Q: What surface of the target does this binder cover?

A: It covers a positively charged loop and the neighbouring faces of two helices, where aromatic and aliphatic side chains lie among charged ones. The target is Dps, the DNA starvation/stationary phase protection protein, from the bacterial PVC group. All structures and effects discussed here come from computational prediction, and real binding may differ.

Q: The target sequence is MSKEKLNPTQNSVPAKARVELVGLLNAALADLSDLYSQAKQAHWNVRGKRFYALHKLFDEVAGSVEEHLDDVAERAVQLGGHAHGTVRQVAKASRLKDWPSDKDNQEAYVDVLAERFAVVANAVRASIDRSAALGDADTADLLTGVSRDLDKSLWLLEASR

The starting minibinder, 63 residues long, is GRMEGMSPEEAFEEAKLAAEAAWEAVEEASDEDGEIQPSEEDVERWLRALKEAYDVYVEAKSQ

Modelled complex:
Amino acid sequence: MSKEKLNPTQNSVPAKARVELVGLLNAALADLSDLYSQAKQAHWNVRGKRFYALHKLFDEVAGSVEEHLDDVAERAVQLGGHAHGTVRQVAKASRLKDWPSDKDNQEAYVDVLAERFAVVANAVRASIDRSAALGDADTADLLTGVSRDLDKSLWLLEASR
Amino acid sequence: GRMEGMSPEEAFEEAKLAAEAAWEAVEEASDEDGEIQPSEEDVERWLRALKEAYDVYVEAKSQ
Repeated sequence: MSKEKLNPTQNSVPAKARVELVGLLNAALADLSDLYSQAKQAHWNVRGKRFYALHKLFDEVAGSVEEHLDDVAERAVQLGGHAHGTVRQVAKASRLKDWPSDKDNQEAYVDVLAERFAVVANAVRASIDRSAALGDADTADLLTGVSRDLDKSLWLLEASR
Repeated sequence: GRMEGMSPEEAFEEAKLAAEAAWEAVEEASDEDGEIQPSEEDVERWLRALKEAYDVYVEAKSQ
């Protein structure tokens, strides 16, 4: 956990608040980036009776996550921070467990991916109130949109069981 | 009675049943071994029905 030095900006959110907001956004960026990679892993490797339906579903939810990670990264930069989204930065910061190497059936793929989505959705939801308390309604609004869409993706995954 | 033809809860149940029917079509297009897969159209219809059911659910909760 390092103290981030901010770039100059005319953004009116106070600098102390922006430091913490950038931290929340980078934590979300790491989780979302990892989630994206795990959704793509599931998409590439799924096999069996429901292959094509799950192949399409996993790619669908991966695409939504990819959009969100970009939005979160750009918000961090707008607040004067730096986005930390390289593979190595994500691997160090992500709160997700790695994709299991010993799972090989479609029900396990759905269950694991749904669990990963739930972890990220809950973490993002917990950051909404903090963003608002720091005086940044725009970040709170962004994270609300991400949270709602992750819930939708989770619902789609749970409905496919 | 109802002033409208369908309550938000009834709309969600109808949308859920439509998503279930679309899923049944996907399953019927597949064999047990997974060698025959549903068409892209069947899968897209299912995903669309699921998303619609979720949107109806969210709208019902906001009412």

The best design so far serves as the template for each mutant. What happens with K51H/V56A?

A: Both changes are in the binder's second helix. Lys51 forms a salt bridge with target Glu60 and lies against Lys152 and Leu156, while Val56 has no lasting target contact. Predicted binding is improved, and this mutant becomes the template.

His51 hydrogen-bonds to both Glu60 and Lys152 of the target, and may help by linking them without placing a positive charge beside the lysine. Elsewhere, binder Glu27 gains a salt bridge to target Arg50, binder Leu47 leaves target Lys56, and binder Leu50 leaves target Trp155 and Ala159. Ala56 stays off the interface, though its contribution cannot be separated.

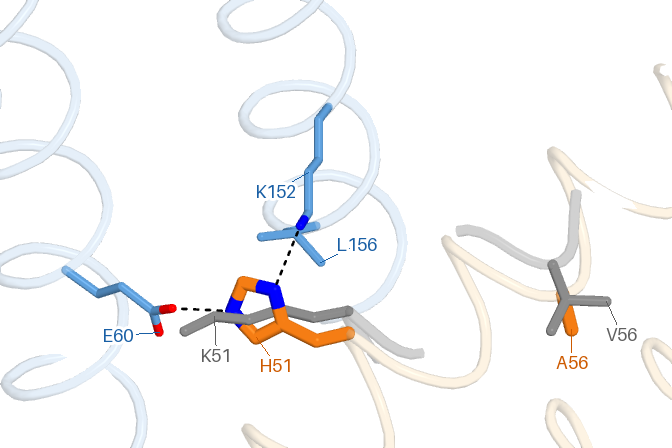
K51H/V56A with target Glu60, Lys152 and Leu156, showing old side chains in gray, new ones in orange and target residues in blue. Each close-up shows one of several predicted models, with close polar atoms joined by dashes; the description keeps to bonds found in a majority of the models.

Q: What about E20Q/A60L?

A: Binder Glu20, in the first helix, and Ala60, in the second, make no regular contact with the target. Predicted binding is essentially unchanged, so the template stays. Neither replacement engages the target, which probably explains this.

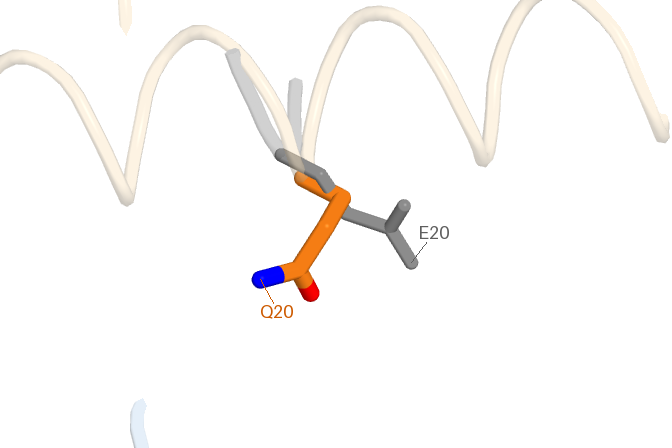
E20Q, with no target residue near enough to draw.

Q: How does E27L/E40M/V43I fare?

A: Glu27, in the binder's first helix, pairs with target Arg50. In the second helix, Glu40 rests on target Tyr52, and Val43 meets target Tyr52, Ala53 and Lys56. The mutant is predicted to bind more weakly and is dropped. The new side chains keep the same neighbours, but leucine cannot form the salt bridge. That is a plausible cost, although the other changes may share the blame.

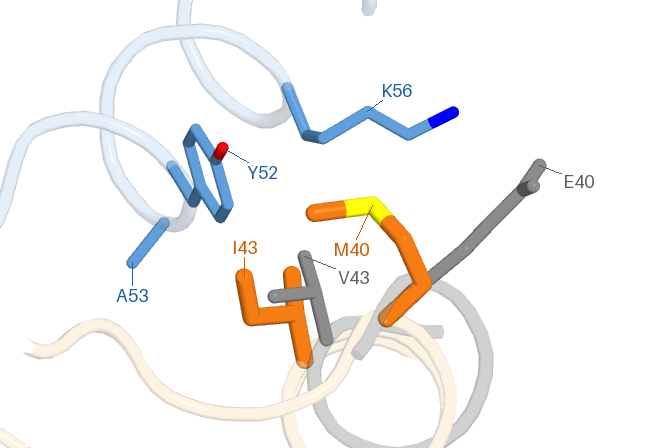
V43I and E40M with target Tyr52, Ala53 and Lys56.

Q: And V43L/L50Y?

A: Binder Val43 sits against target Tyr52, Ala53 and Lys56, while Leu50, two turns along the same helix, contacts target Leu156. There is a large predicted loss, and the template stands. The binder cannot be placed reliably, so its new contacts are unknown. Tyrosine may be too bulky for this hydrophobic spot, or leucine may fit poorly in place of the compact valine.

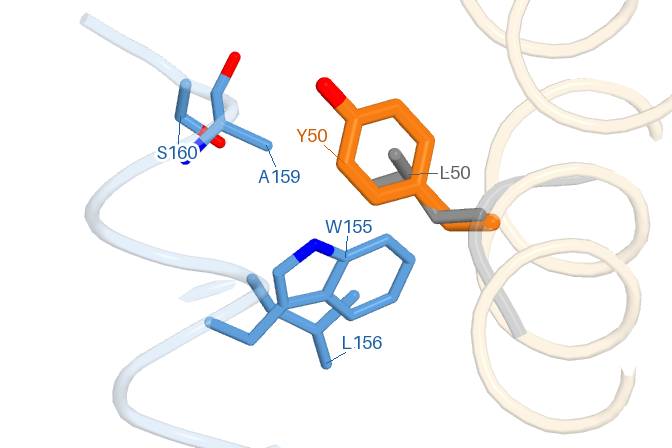
L50Y with target Trp155, Leu156, Ala159 and Ser160.

Q: What does Q37L/L47A/Y54D do?

A: Gln37, in the binder's loop, hydrogen-bonds to the target backbone at Lys49 and Tyr52 and lies against Phe51 and Tyr52. In the second helix, Leu47 contacts target Leu57, and Tyr54 covers target Lys152 and Trp155. Predicted affinity decreases, so the changes are not kept.

The binder settles in a different orientation. Leu37 now meets target Lys152, Ala47 grazes target Ala159, and Asp54 makes a salt bridge to target Arg50 and a hydrogen bond to the backbone of target Ala53. Removing polar and hydrophobic anchors together probably undermines the original arrangement.

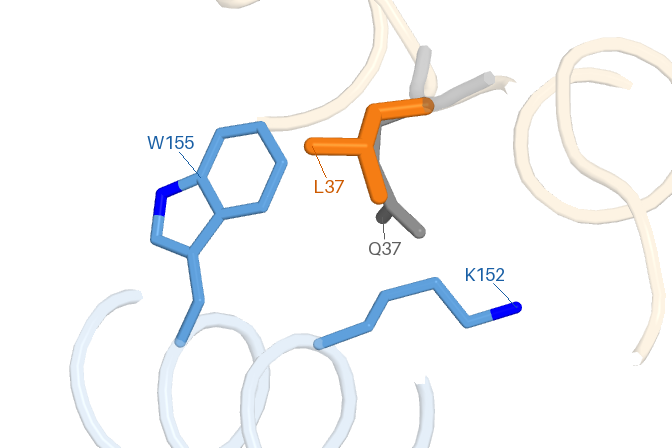
Q37L with target Lys152 and Trp155, the old binder overlaid on the new pose.

Q: What comes of V43I/H51Y?

A: Binder Val43 touches target Tyr52, Ala53 and Lys56, and His51 links target Glu60 and Lys152. The pair is predicted to impair binding and is set aside. Ile43 keeps the same partners. Tyr51 reaches target Leu156 and retains the hydrogen bond to Glu60, but loses the one to Lys152. That may matter, although V43I also appears in an earlier losing mutant and could itself be unfavorable.

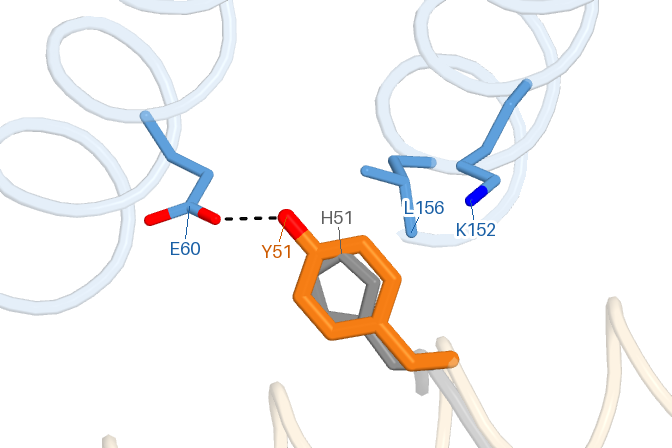
H51Y with target Glu60, Lys152 and Leu156.

Q: How about E44D/Y54L?

A: In the binder's second helix, Glu44 has no consistent target partner, whereas Tyr54 lies on target Lys152 and Trp155. Predicted binding is greatly reduced, leaving the template in place. No dependable binding arrangement emerges. Losing the aromatic ring beside the tryptophan is a likely cause, though aspartate also suits a helix less well than glutamate.

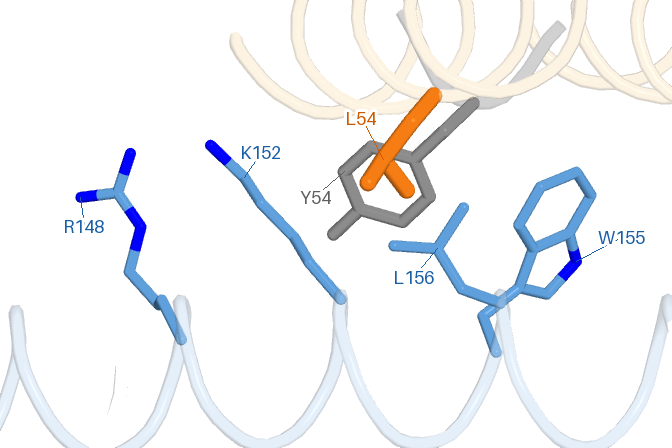
Y54L with target Arg148, Lys152, Trp155 and Leu156.

Q: What is expected of E32P/D55N?

A: Glu32, in the binder's loop, forms a salt bridge with target Lys49, and Asp55, in the second helix, brushes target Lys152. Predicted affinity decreases sharply, and neither change is kept. The binder's position becomes uncertain. Both changes remove a negative charge near a target lysine, and proline restricts the loop backbone, so either effect could be responsible.

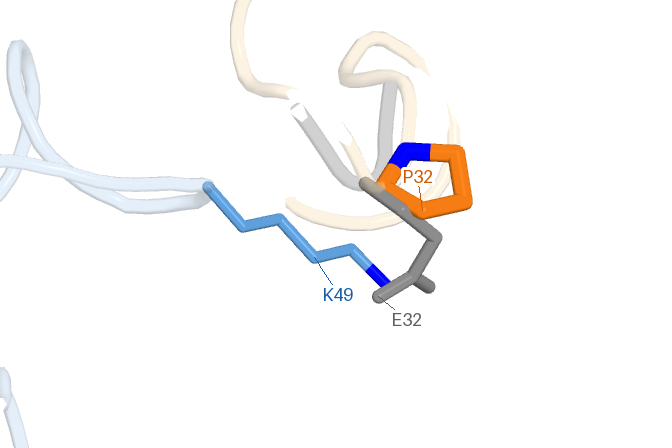
E32P with target Lys49.

Q: And S30A/Q37E/L47Y?

A: In the binder's loop, Ser30 rests against target Lys49 and Gln37 bonds to the target backbone, while helical Leu47 meets target Leu57. This mutant is predicted to bind far more weakly and is discarded. There is no trustworthy placement to inspect. Glutamate lacks glutamine's ability to donate hydrogen bonds, and tyrosine may crowd the leucine contact, but neither effect is isolated.

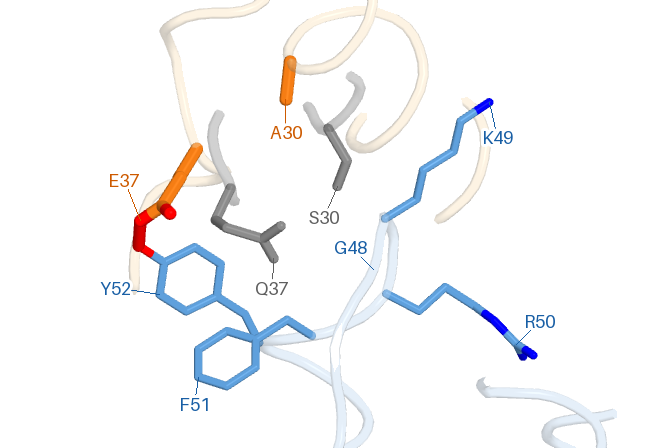
Q37E and S30A with target Gly48, Lys49, Arg50, Phe51 and Tyr52.

Q: What happens with F12Y/I36V?

A: Phe12, in the binder's first helix, only skims target Trp155, and Ile36, in the loop, has no persistent target contact. The result is a predicted gain, making this the new template. Tyr12 still only skims the tryptophan and Val36 stays off the interface, so their contacts do not explain the gain.

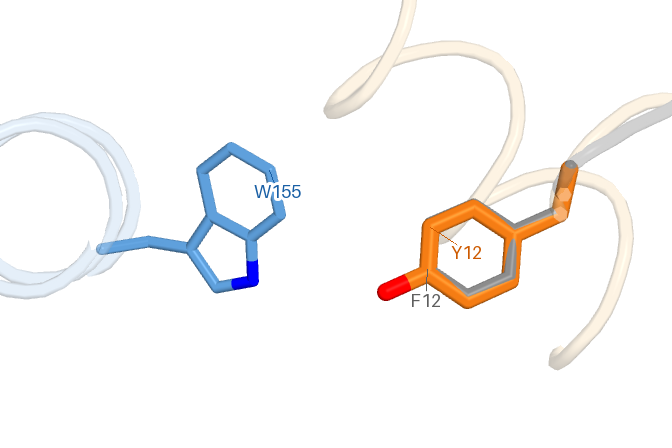
F12Y with target Trp155.

Q: How does E27F/D31E/L50M compare?

A: In this template, binder Glu27 lightly contacts target Lys49 and Arg50, loop residue Asp31 grazes that same lysine, and Leu50 sits on target Leu156. The changes are predicted to impair binding severely and are not carried forward. The modelled complex is too uncertain to assign contacts. Phenylalanine removes an acid beside the target's basic loop, and flexible methionine may fit less snugly than leucine.

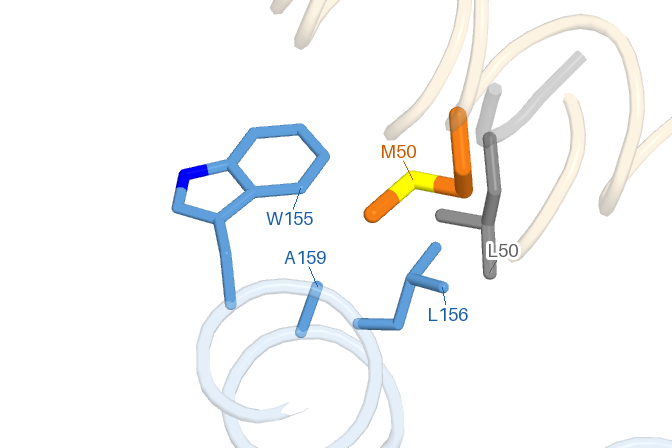
L50M with target Trp155, Leu156 and Ala159.

Q: What about S39P/Y54L/Y57Q?

A: Ser39, at the end of the binder's loop, makes slight contact with target Tyr52. In the second helix, Tyr54 and Tyr57 both lean on target Trp155, and Tyr54 also meets target Lys152. The predicted loss is large, so the template holds. No clear binding mode is found. As with the earlier mutant containing Y54L, removing aromatic contact with the tryptophan is a reasonable suspect.

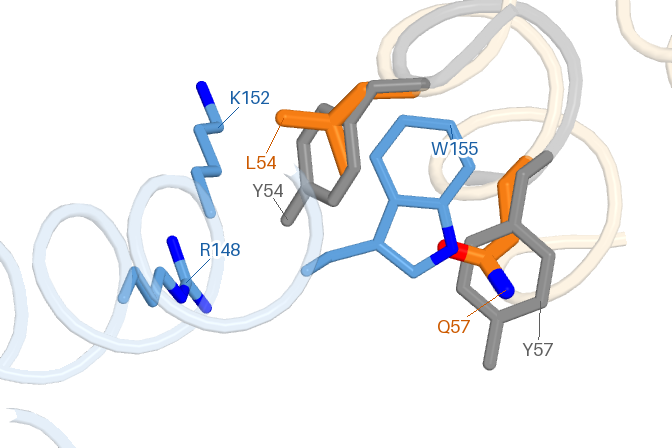
Y54L and Y57Q with target Arg148, Lys152 and Trp155.

Q: What does S39W/E40D/Y57I do?

A: Binder Ser39 brushes target Tyr52, Glu40 lies against the same ring, and Tyr57 contacts target Trp155. Predicted binding is strongly reduced, and the mutant is dropped. Where it would sit is unclear. The bulky new tryptophan, the shorter acid or the missing tyrosine ring could each disturb the fit.

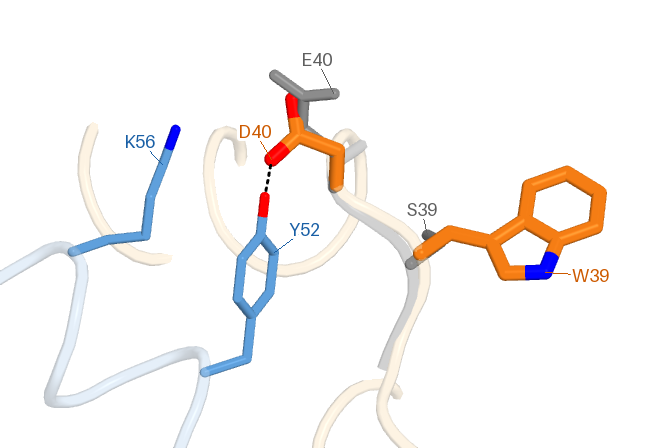
E40D and S39W with target Tyr52 and Lys56.

Q: And Q37E/L47H/L50Q?

A: Binder Gln37 here hydrogen-bonds to the target backbone at Gly48, Lys49 and Tyr52. Binder Leu47 and Leu50 meet target Leu57 and Leu156, respectively. Predicted affinity decreases steeply, and the template is retained. New contacts cannot be read with confidence. Polar side chains probably suit the target's leucines poorly, and a negative charge may be unwelcome beside its backbone carbonyls.

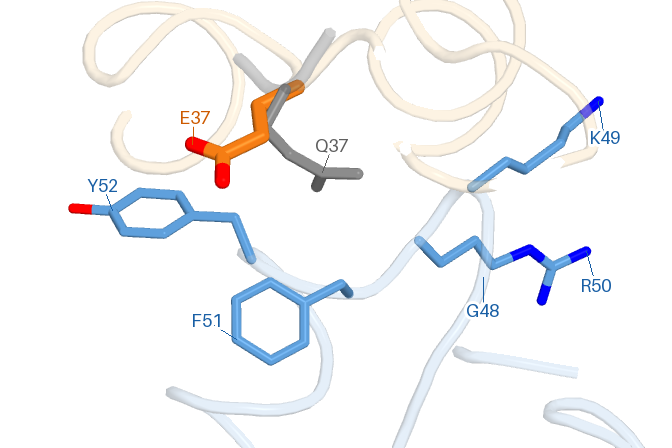
Q37E with target Gly48, Lys49, Arg50, Phe51 and Tyr52.

Q: What comes of W23L/G34N/E59V?

A: Trp23, in the binder's first helix, rests on target Arg50 and Ala53. Gly34, in the loop, just reaches target Gly48 and Lys49, and Glu59, in the second helix, has no regular target partner. The mutant is predicted to bind more tightly and becomes the template.

Leu23 keeps only the Arg50 contact, and Val59 stays off the interface. Asn34 hydrogen-bonds to the backbone of target Gly48, lies against Phe51, and uses its own backbone to bond with Tyr52. Binder Gln37 gives up its bonds to target Gly48 and Lys49 and its contact with Phe51. Meanwhile, binder Tyr12 settles onto target Trp155, and binder Glu27 and Glu32 onto target Lys49. Asparagine appears to take over part of the loop's grip, though the gain belongs to the three changes together.

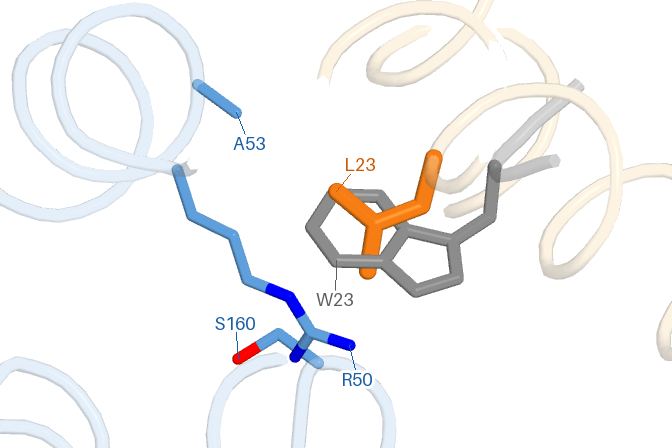
W23L with target Arg50, Ala53 and Ser160.

Q: How does K16R/D42Q/A60L fare?

A: Binder Lys16 is in the first helix, Asp42 and Ala60 are in the second, and none keeps up contact with the target. The combination is predicted to improve binding and becomes the template. The replacements also lack lasting contacts, so the interface offers no explanation. Glutamine favors helices more than aspartate does, which might steady the binder.

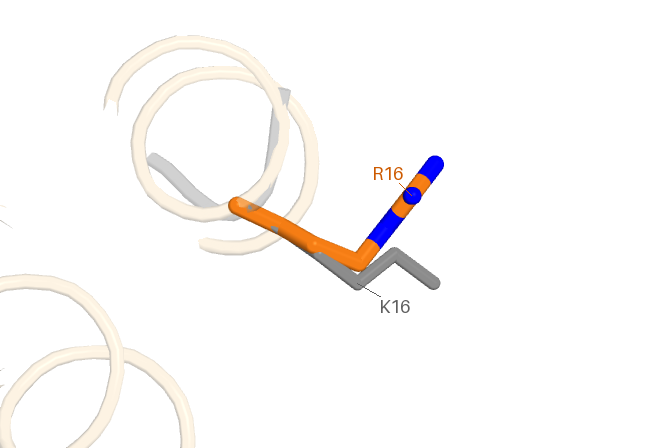
K16R, with no target residue near enough to draw.

Q: Which design is best overall?

A: The mutant just described, whose predicted binding is greatly improved over the start. It carries F12Y/K16R/W23L/G34N/I36V/D42Q/K51H/V56A/E59V/A60L.

Its sequence is GRMEGMSPEEAYEEARLAAEAALEAVEEASDEDNEVQPSEEQVERWLRALHEAYDAYVVLKSQ

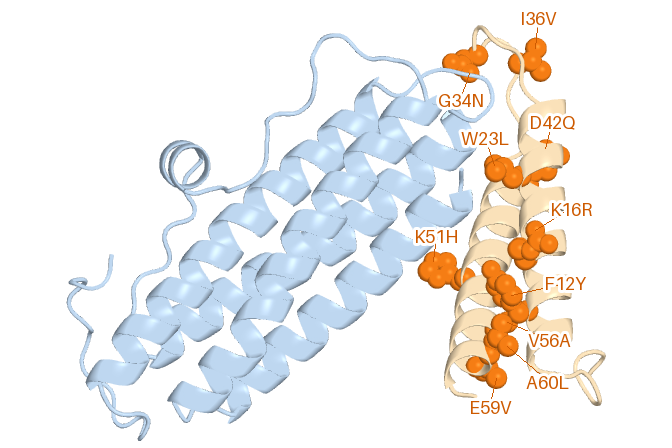
The whole final complex, with the target in pale blue, the binder in pale orange and side chains that differ from the start as orange spheres.

Q: What does this target want from a binder?

A: The predictions favor a hydrophobic helix face, with binder Val43 against target Tyr52 and Lys56, and binder Trp46, Leu47 and Leu50 over the patch around target Leu57 and Leu156. They favor surrounding target Trp155 with the binder's aromatic Tyr12, Tyr54 and Tyr57 and its small Ala53, while His51 hydrogen-bonds to target Glu60 and Lys152. At the target's basic loop, they favor acids at binder positions 27 and 32, and neutral hydrogen-bonding side chains at 30, 34 and 37.

Because every mutant combines changes, advice on single positions is an inference. The predictions argue against polar or aromatic replacements for binder Leu47 and Leu50, methionine at 50, enlarging Val43, putting a negative charge at 37, removing the acids beside the basic loop, and stripping the aromatic rings from positions 54 and 57.